The surface this minibinder covers is made of two loop stretches and a short piece of helix, with a tryptophan among polar and charged neighbours. It belongs to a 2Fe-2S iron-sulfur cluster binding domain-containing protein from Burkholderiales. However plausible they look, the structures and binding effects here are computed, not measured.

Target sequence: MPGSSPTPLVSDQTSGSDSGHRVFTARVERADLSFEAPASVPLLQAAELAGLALRNSCRNGTCRTCLCQLVSGEVVYRVEWPGLSAEEKQQGYILPCVAHPSSDLVIRLPA

Starting binder, 86 residues: HIKYKIEVEIEYDKKTGKPYKLAIKIFRYDEEKGPQNVFIIGAKLLKNGNVKVQIAKPDGNIEIKEVSKEEAIEMIIKWLKEVLSQ

Co-folded model of the target and the binder:
Amino acid sequence: MPGSSPTPLVSDQTSGSDSGHRVFTARVERADLSFEAPASVPLLQAAELAGLALRNSCRNGTCRTCLCQLVSGEVVYRVEWPGLSAEEKQQGYILPCVAHPSSDLVIRLPA
Amino acid sequence: HIKYKIEVEIEYDKKTGKPYKLAIKIFRYDEEKGPQNVFIIGAKLLKNGNVKVQIAKPDGNIEIKEVSKEEAIEMIIKWLKEVLSQ
Repeated sequence: MPGSSPTPLVSDQTSGSDSGHRVFTARVERADLSFEAPASVPLLQAAELAGLALRNSCRNGTCRTCLCQLVSGEVVYRVEWPGLSAEEKQQGYILPCVAHPSSDLVIRLPA
Repeated sequence: HIKYKIEVEIEYDKKTGKPYKLAIKIFRYDEEKGPQNVFIIGAKLLKNGNVKVQIAKPDGNIEIKEVSKEEAIEMIIKWLKEVLSQ
């Protein structure tokens, strides 16, 4: 009986307040790693600039190679239909190649 | 074994009660290969009565066309046949 997974507190964006200049901190769970994550760029790109190699391929949100899980924080997508099911969104799965941070984040990388 | 999951997302215009956005996502899972691609076609009704159709492919290409409603239906059907025949 795993308890229900903790639901990340994902709310839809408070759009209009996002200037694109905000810079958040993203931390990798179980690793002593953090990096700057500007709202203006996809999380994958921010990780790459900080020297963290995340899995990737398509960079358009469909191949799901970059799939990881948000432990805390929020993201928004600037593509209209990211390649996540409704269930996966509720479970906190994200696609860093197209996800933009909207808060400080903690992410869990797949094993 | 290969499993498919198909999700359809429809948004309705509150004033007209008619659908104005549609997305079809086909998730393909291969138990032997791990995470698999999702194939996505989206259609959005524009104010001029045309439909913006967007097809996102796992190779990174995105195709976008503005077409009539009838053409959009034809594109969706063709897309379904192609994806499900793979």

Each mutant is built on the running best, initially the starting binder, and compared with it.

Q: In the binder's fourth strand, Lys57 hydrogen-bonds through its backbone to target Asn60 and Thr62. What does reversing its charge with p.Lys57Glu do?

A: Computed binding holds steady. Both bonds persist, probably because they don't involve the side chain, and binder Pro35 settles against target Arg64.

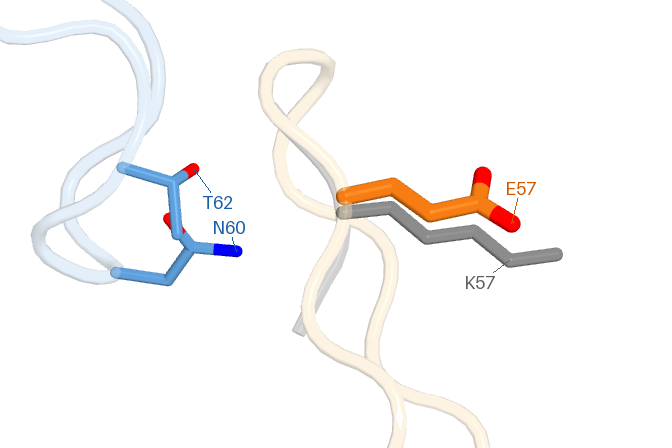
The p.Lys57Glu edit, with the old side chain gray, the new one orange, and target Asn60 and Thr62 blue. Only one of the repeated predictions is pictured each time, with dashes for its possible hydrogen bonds; the text follows the consensus of the predictions, so the two can differ.

Q: What about a shorter acid at the same spot, p.Lys57Asp?

A: Again, little change is predicted. Aspartate keeps the same two backbone bonds.

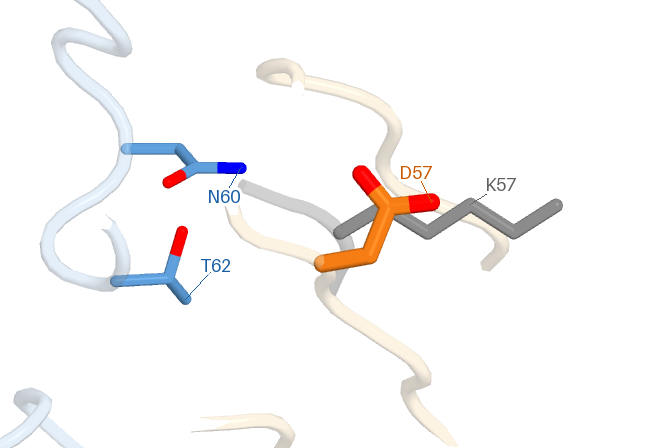
The p.Lys57Asp edit beside target Asn60 and Thr62.

Q: Binder Lys25, in strand two, rests on target Trp81, hydrogen-bonds to the backbone of Pro82 and Leu84, and sits near the like-charged Lys89. How does neutral p.Lys25Gln fare?

A: It is predicted to weaken binding, and the mutant cannot be placed reliably on the target. Lysine's reach and backbone bonds may outweigh any repulsion.

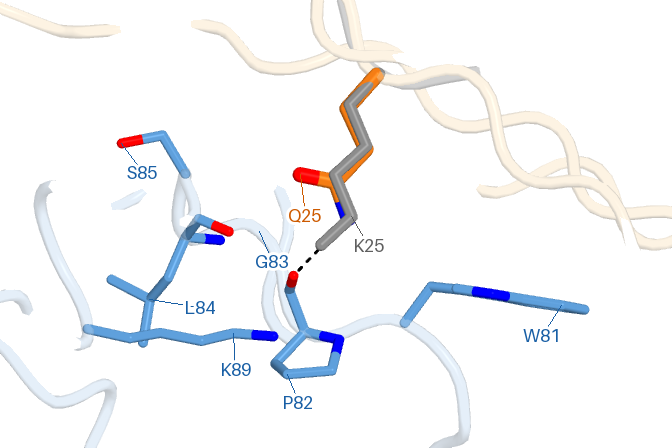
The p.Lys25Gln edit with target Trp81 through Ser85, and Lys89.

Q: On the same strand, binder Ala23 lies against target Trp81. What follows from p.Ala23Asp?

A: A predicted loss, with no trustworthy model of the complex. Pressing a carboxylate against an aromatic ring, away from water, is probably costly.

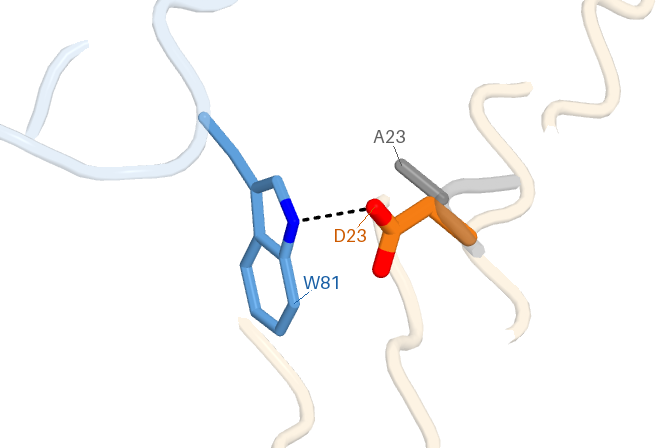
The p.Ala23Asp edit beside target Trp81.

Q: Binder Lys57 still has its backbone bonds to target Asn60 and Thr62. What if p.Lys57Asn makes it neutral?

A: Predicted binding is about the same, although the bond to target Asn60 goes and binder Pro58 stops leaning on target Cys63.

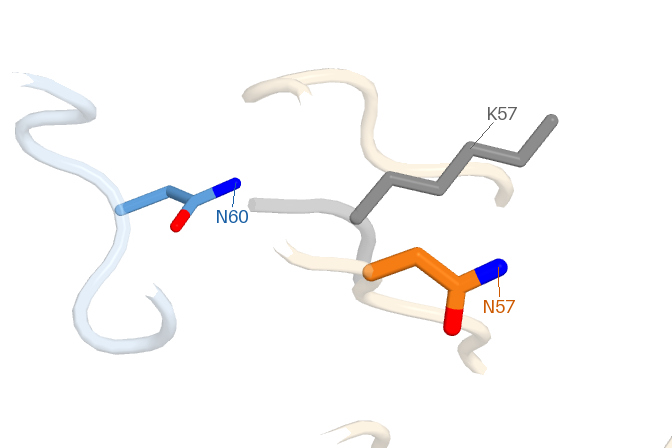
The p.Lys57Asn edit near target Asn60.

Q: Tyr29, in a binder loop, only grazes target Arg64 and Glu88. What comes of p.Tyr29Arg?

A: Computed binding hardly moves. The arginine finds no lasting partner, which suggests a peripheral position, and binder Gln36 loses its backbone bond to target Arg64.

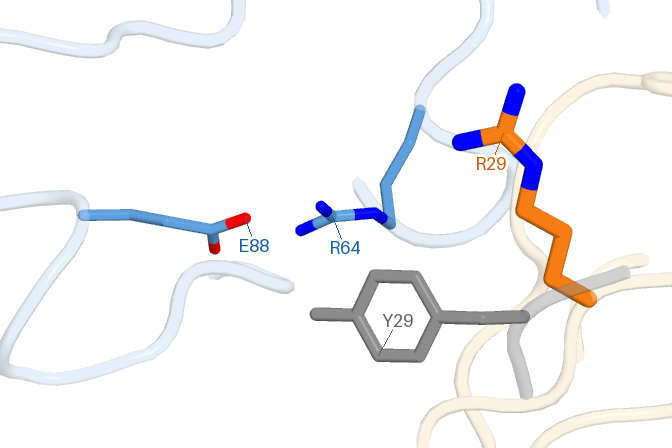
The p.Tyr29Arg edit with target Arg64 and Glu88.

Q: Binder Phe27, in strand two, lies across target Arg64, Gly83, Leu84 and Ser85. How does a smaller hydrophobic residue, p.Phe27Leu, compare?

A: This mutant is predicted to bind more weakly, and its placement is uncertain. A branched side chain may not cover this patch as a flat ring does.

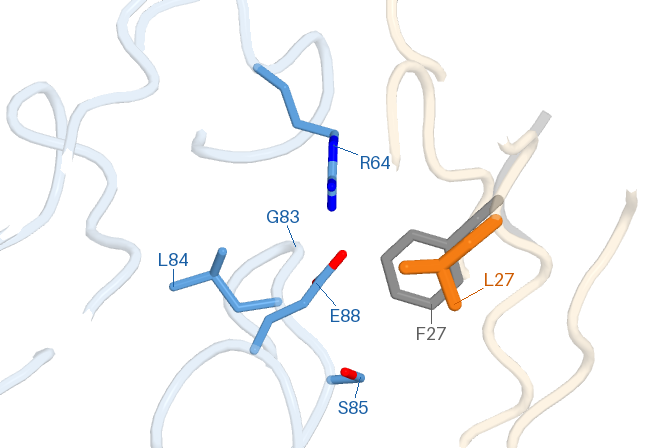
The p.Phe27Leu edit among target Arg64, Gly83, Leu84, Ser85 and Glu88.

Q: In the binder's first strand, Lys5 forms a salt bridge with target Glu87. What is the effect of p.Lys5Met?

A: Neither a gain nor a loss is predicted. Methionine merely brushes target Ser85, so the bridge seems to add little, as is common for exposed ion pairs.

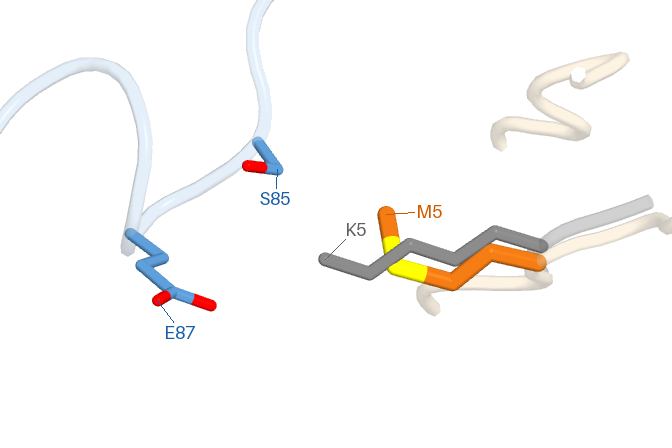
The p.Lys5Met edit near target Ser85 and Glu87.

Q: Binder Gly42, in strand three, scarcely reaches target Trp81. What happens when p.Gly42Phe adds a ring?

A: Computed binding stays level. The ring nestles against target Glu80 and Trp81, but binder Ala23 loses its contact with that tryptophan, so the changes may cancel.

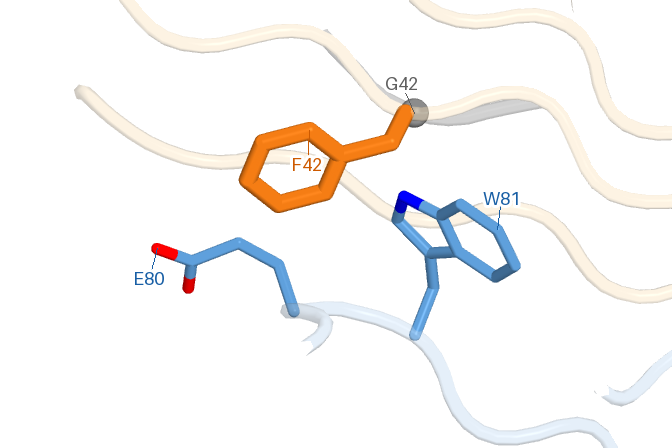
The p.Gly42Phe edit beside target Glu80 and Trp81.

Q: Binder Lys25 touches target Trp81, Pro82 and Leu84, close to the positive Lys89. What does an opposite charge, p.Lys25Glu, bring?

A: It is predicted to diminish binding, and no dependable arrangement emerges. Glutamate cannot donate hydrogen bonds to backbone carbonyls, which likely matters more than any attraction to target Lys89.

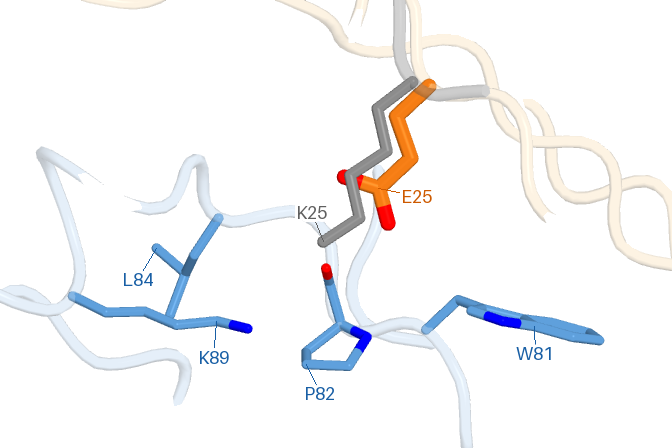
The p.Lys25Glu edit with target Trp81, Pro82, Leu84 and Lys89.

Q: Suppose p.Phe27Lys replaces the binder ring that covers target Arg64 and Gly83 through Ser85. What then?

A: Computed binding goes down, leaving no reliable contacts to inspect. As with leucine, the missing ring is the likely cause, and a positive charge beside target Arg64 may add to the cost.

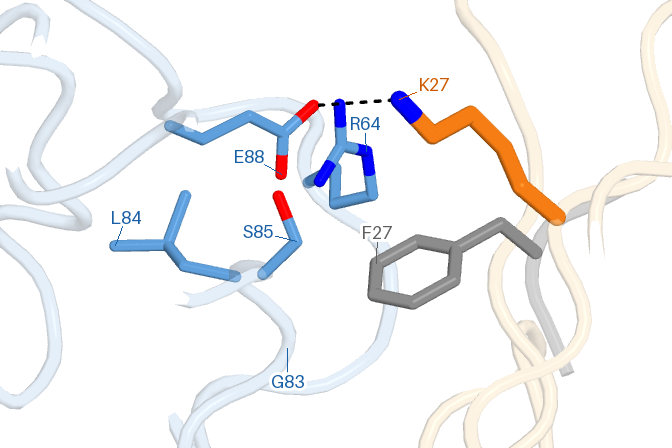
The p.Phe27Lys edit among target Arg64, Gly83, Leu84, Ser85 and Glu88.

Q: How does a small polar residue, p.Lys25Ser, do where the binder's lysine meets target Trp81, Pro82 and Leu84?

A: The result is a predicted loss, with the binding geometry in doubt. Serine, glutamine and glutamate all lack lysine's length and positive tip, which this site appears to need.

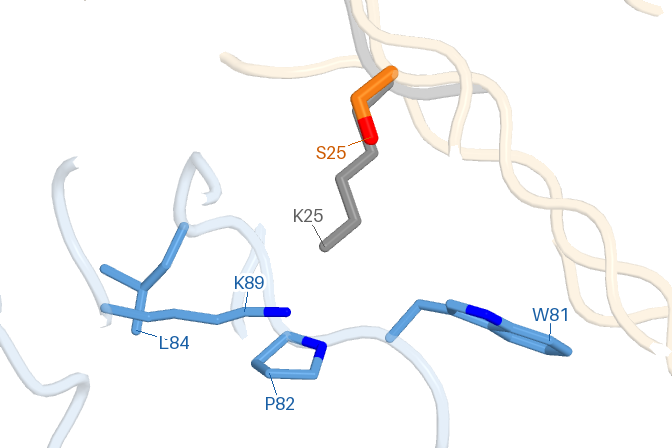
The p.Lys25Ser edit with target Trp81, Pro82, Leu84 and Lys89.

Q: Binder Ala43, in strand three, makes only glancing contact with target Trp81. Where does p.Ala43Glu lead?

A: Predicted binding is essentially unchanged. The glutamate's contact is just as faint, and a new salt bridge from binder Glu9 to target Lys89 brings no evident benefit.

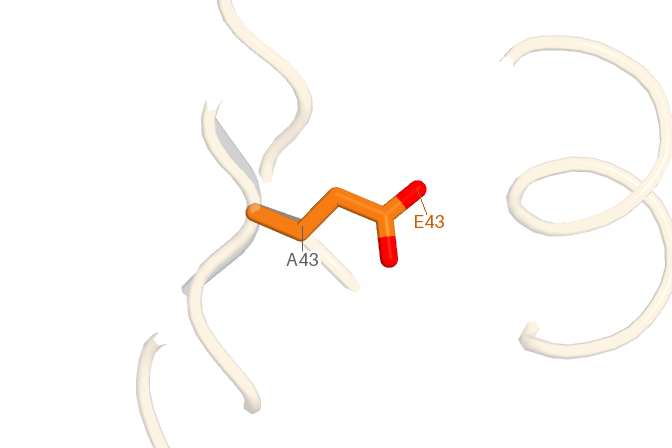
The p.Ala43Glu edit, with no target residue close enough to draw.

Q: Pro35, in a binder loop, skims target Arg64. What does p.Pro35Tyr do?

A: It is predicted to strengthen binding, and this mutant replaces the starting binder as the running best. Tyrosine makes no persistent contact with the target, so the contacts don't explain the gain.

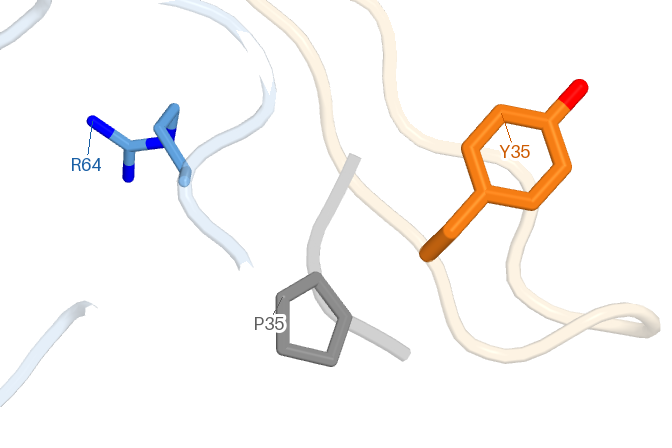
The p.Pro35Tyr edit near target Arg64.

Q: With Tyr35 in the binder, its Lys5 only brushes target Ser85 and Glu87. How does p.Lys5Met fare here?

A: Computed binding is much the same, and the edit is not kept. Methionine again grazes target Ser85, while binder Gly60 loses its backbone bond to target Asn60. The lysine still looks dispensable.

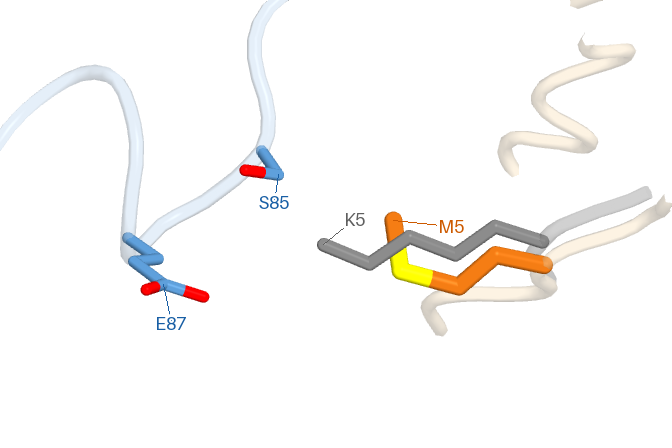
The p.Lys5Met edit beside target Ser85 and Glu87.

Q: Binder Gln54, in strand four, leans on target Trp81. What results from p.Gln54Lys?

A: A large predicted gain, making this mutant the running best. Lysine stays against target Trp81 and adds a hydrogen bond to the backbone of Glu80. Its hydrocarbon stem probably suits the ring while its charged tip suits the carbonyl, much like binder Lys25.

Other contacts shift too. Binder Lys21 now meets target Trp81, and binder Lys5 regains its bridge to target Glu87. At target Thr62, binder Ala56 comes into contact while binder Val38 and Ile40 let go, with Val38 also giving up a backbone hydrogen bond.

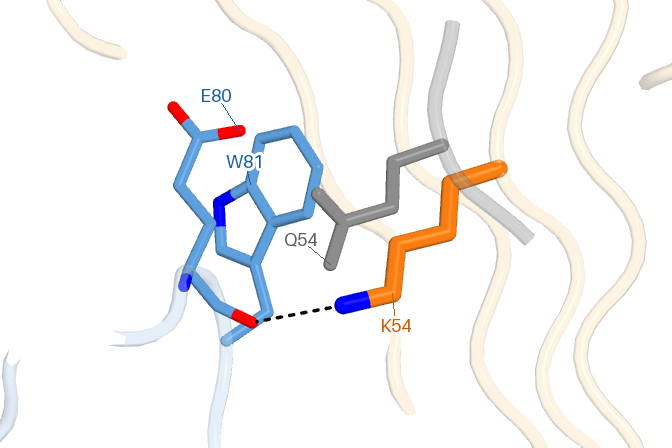
The p.Gln54Lys edit beside target Glu80 and Trp81.

Q: Binder Lys57 now makes only light contact with target Thr62. What does p.Lys57Asp do in this setting?

A: Computed binding goes up, and the edit is carried forward. Aspartate touches target Thr62 just as lightly. Binder Gln36 gains a hydrogen bond to the backbone of target Arg64, while binder Lys5 loses its salt bridge and binder Val38 parts from target Gly83. These shifts don't clearly explain the gain. The same edit made no predicted difference in the starting binder, so its value seems to depend on the other edits.

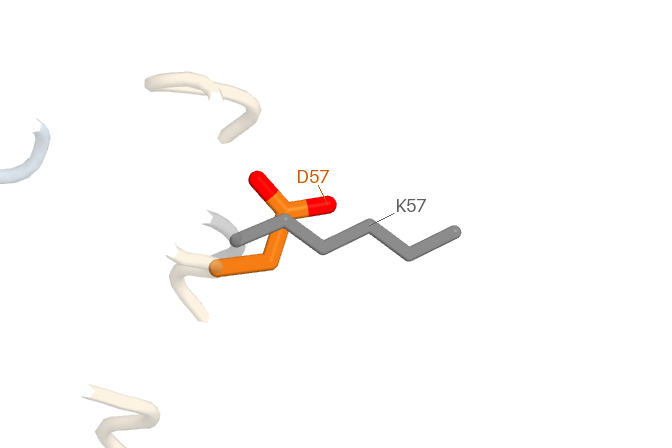
The p.Lys57Asp edit, with no target residue near enough to show.

The overall best design combines p.Pro35Tyr, p.Gln54Lys and p.Lys57Asp. It is predicted to bind far more tightly than the starting binder, with a confidently modelled interface.

Final binder: HIKYKIEVEIEYDKKTGKPYKLAIKIFRYDEEKGYQNVFIIGAKLLKNGNVKVKIADPDGNIEIKEVSKEEAIEMIIKWLKEVLSQ

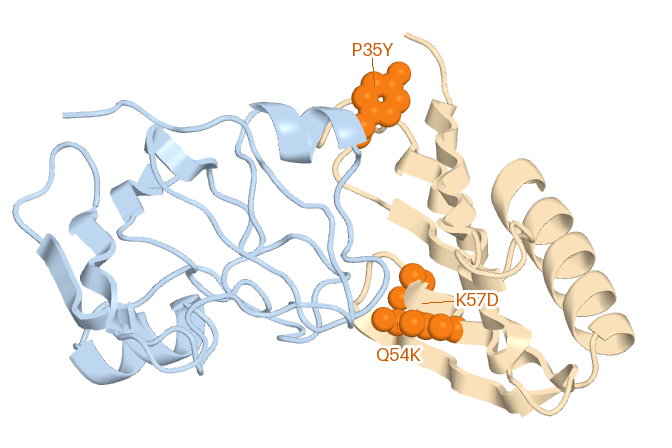
The whole final complex, with the target pale blue, the binder pale orange and the changed side chains as orange spheres.

For this target, the predictions favor a binder whose strands gather around target Trp81. Lysines at binder positions 25 and 54 lie against that ring and hydrogen-bond to the nearby loop backbone, with a small nonpolar residue at 23 alongside. An aromatic ring at binder position 27 covers target Arg64 and Ser85. Binder Glu7, Lys21, Gln36, Val38, Ala56, Gly60 and Ile62 complete the modelled interface, though no mutant tests them. Binder Tyr35 and, in this combination, Asp57 are favored for reasons the contacts leave open.

The substitutions tried at binder positions 5, 29, 42 and 43 make little predicted difference. The changes the predictions disfavor are putting an acid at 23, exchanging the ring at 27 for leucine or lysine, and replacing Lys25 with a shorter neutral or acidic residue, even though it sits close to a positive charge on the target.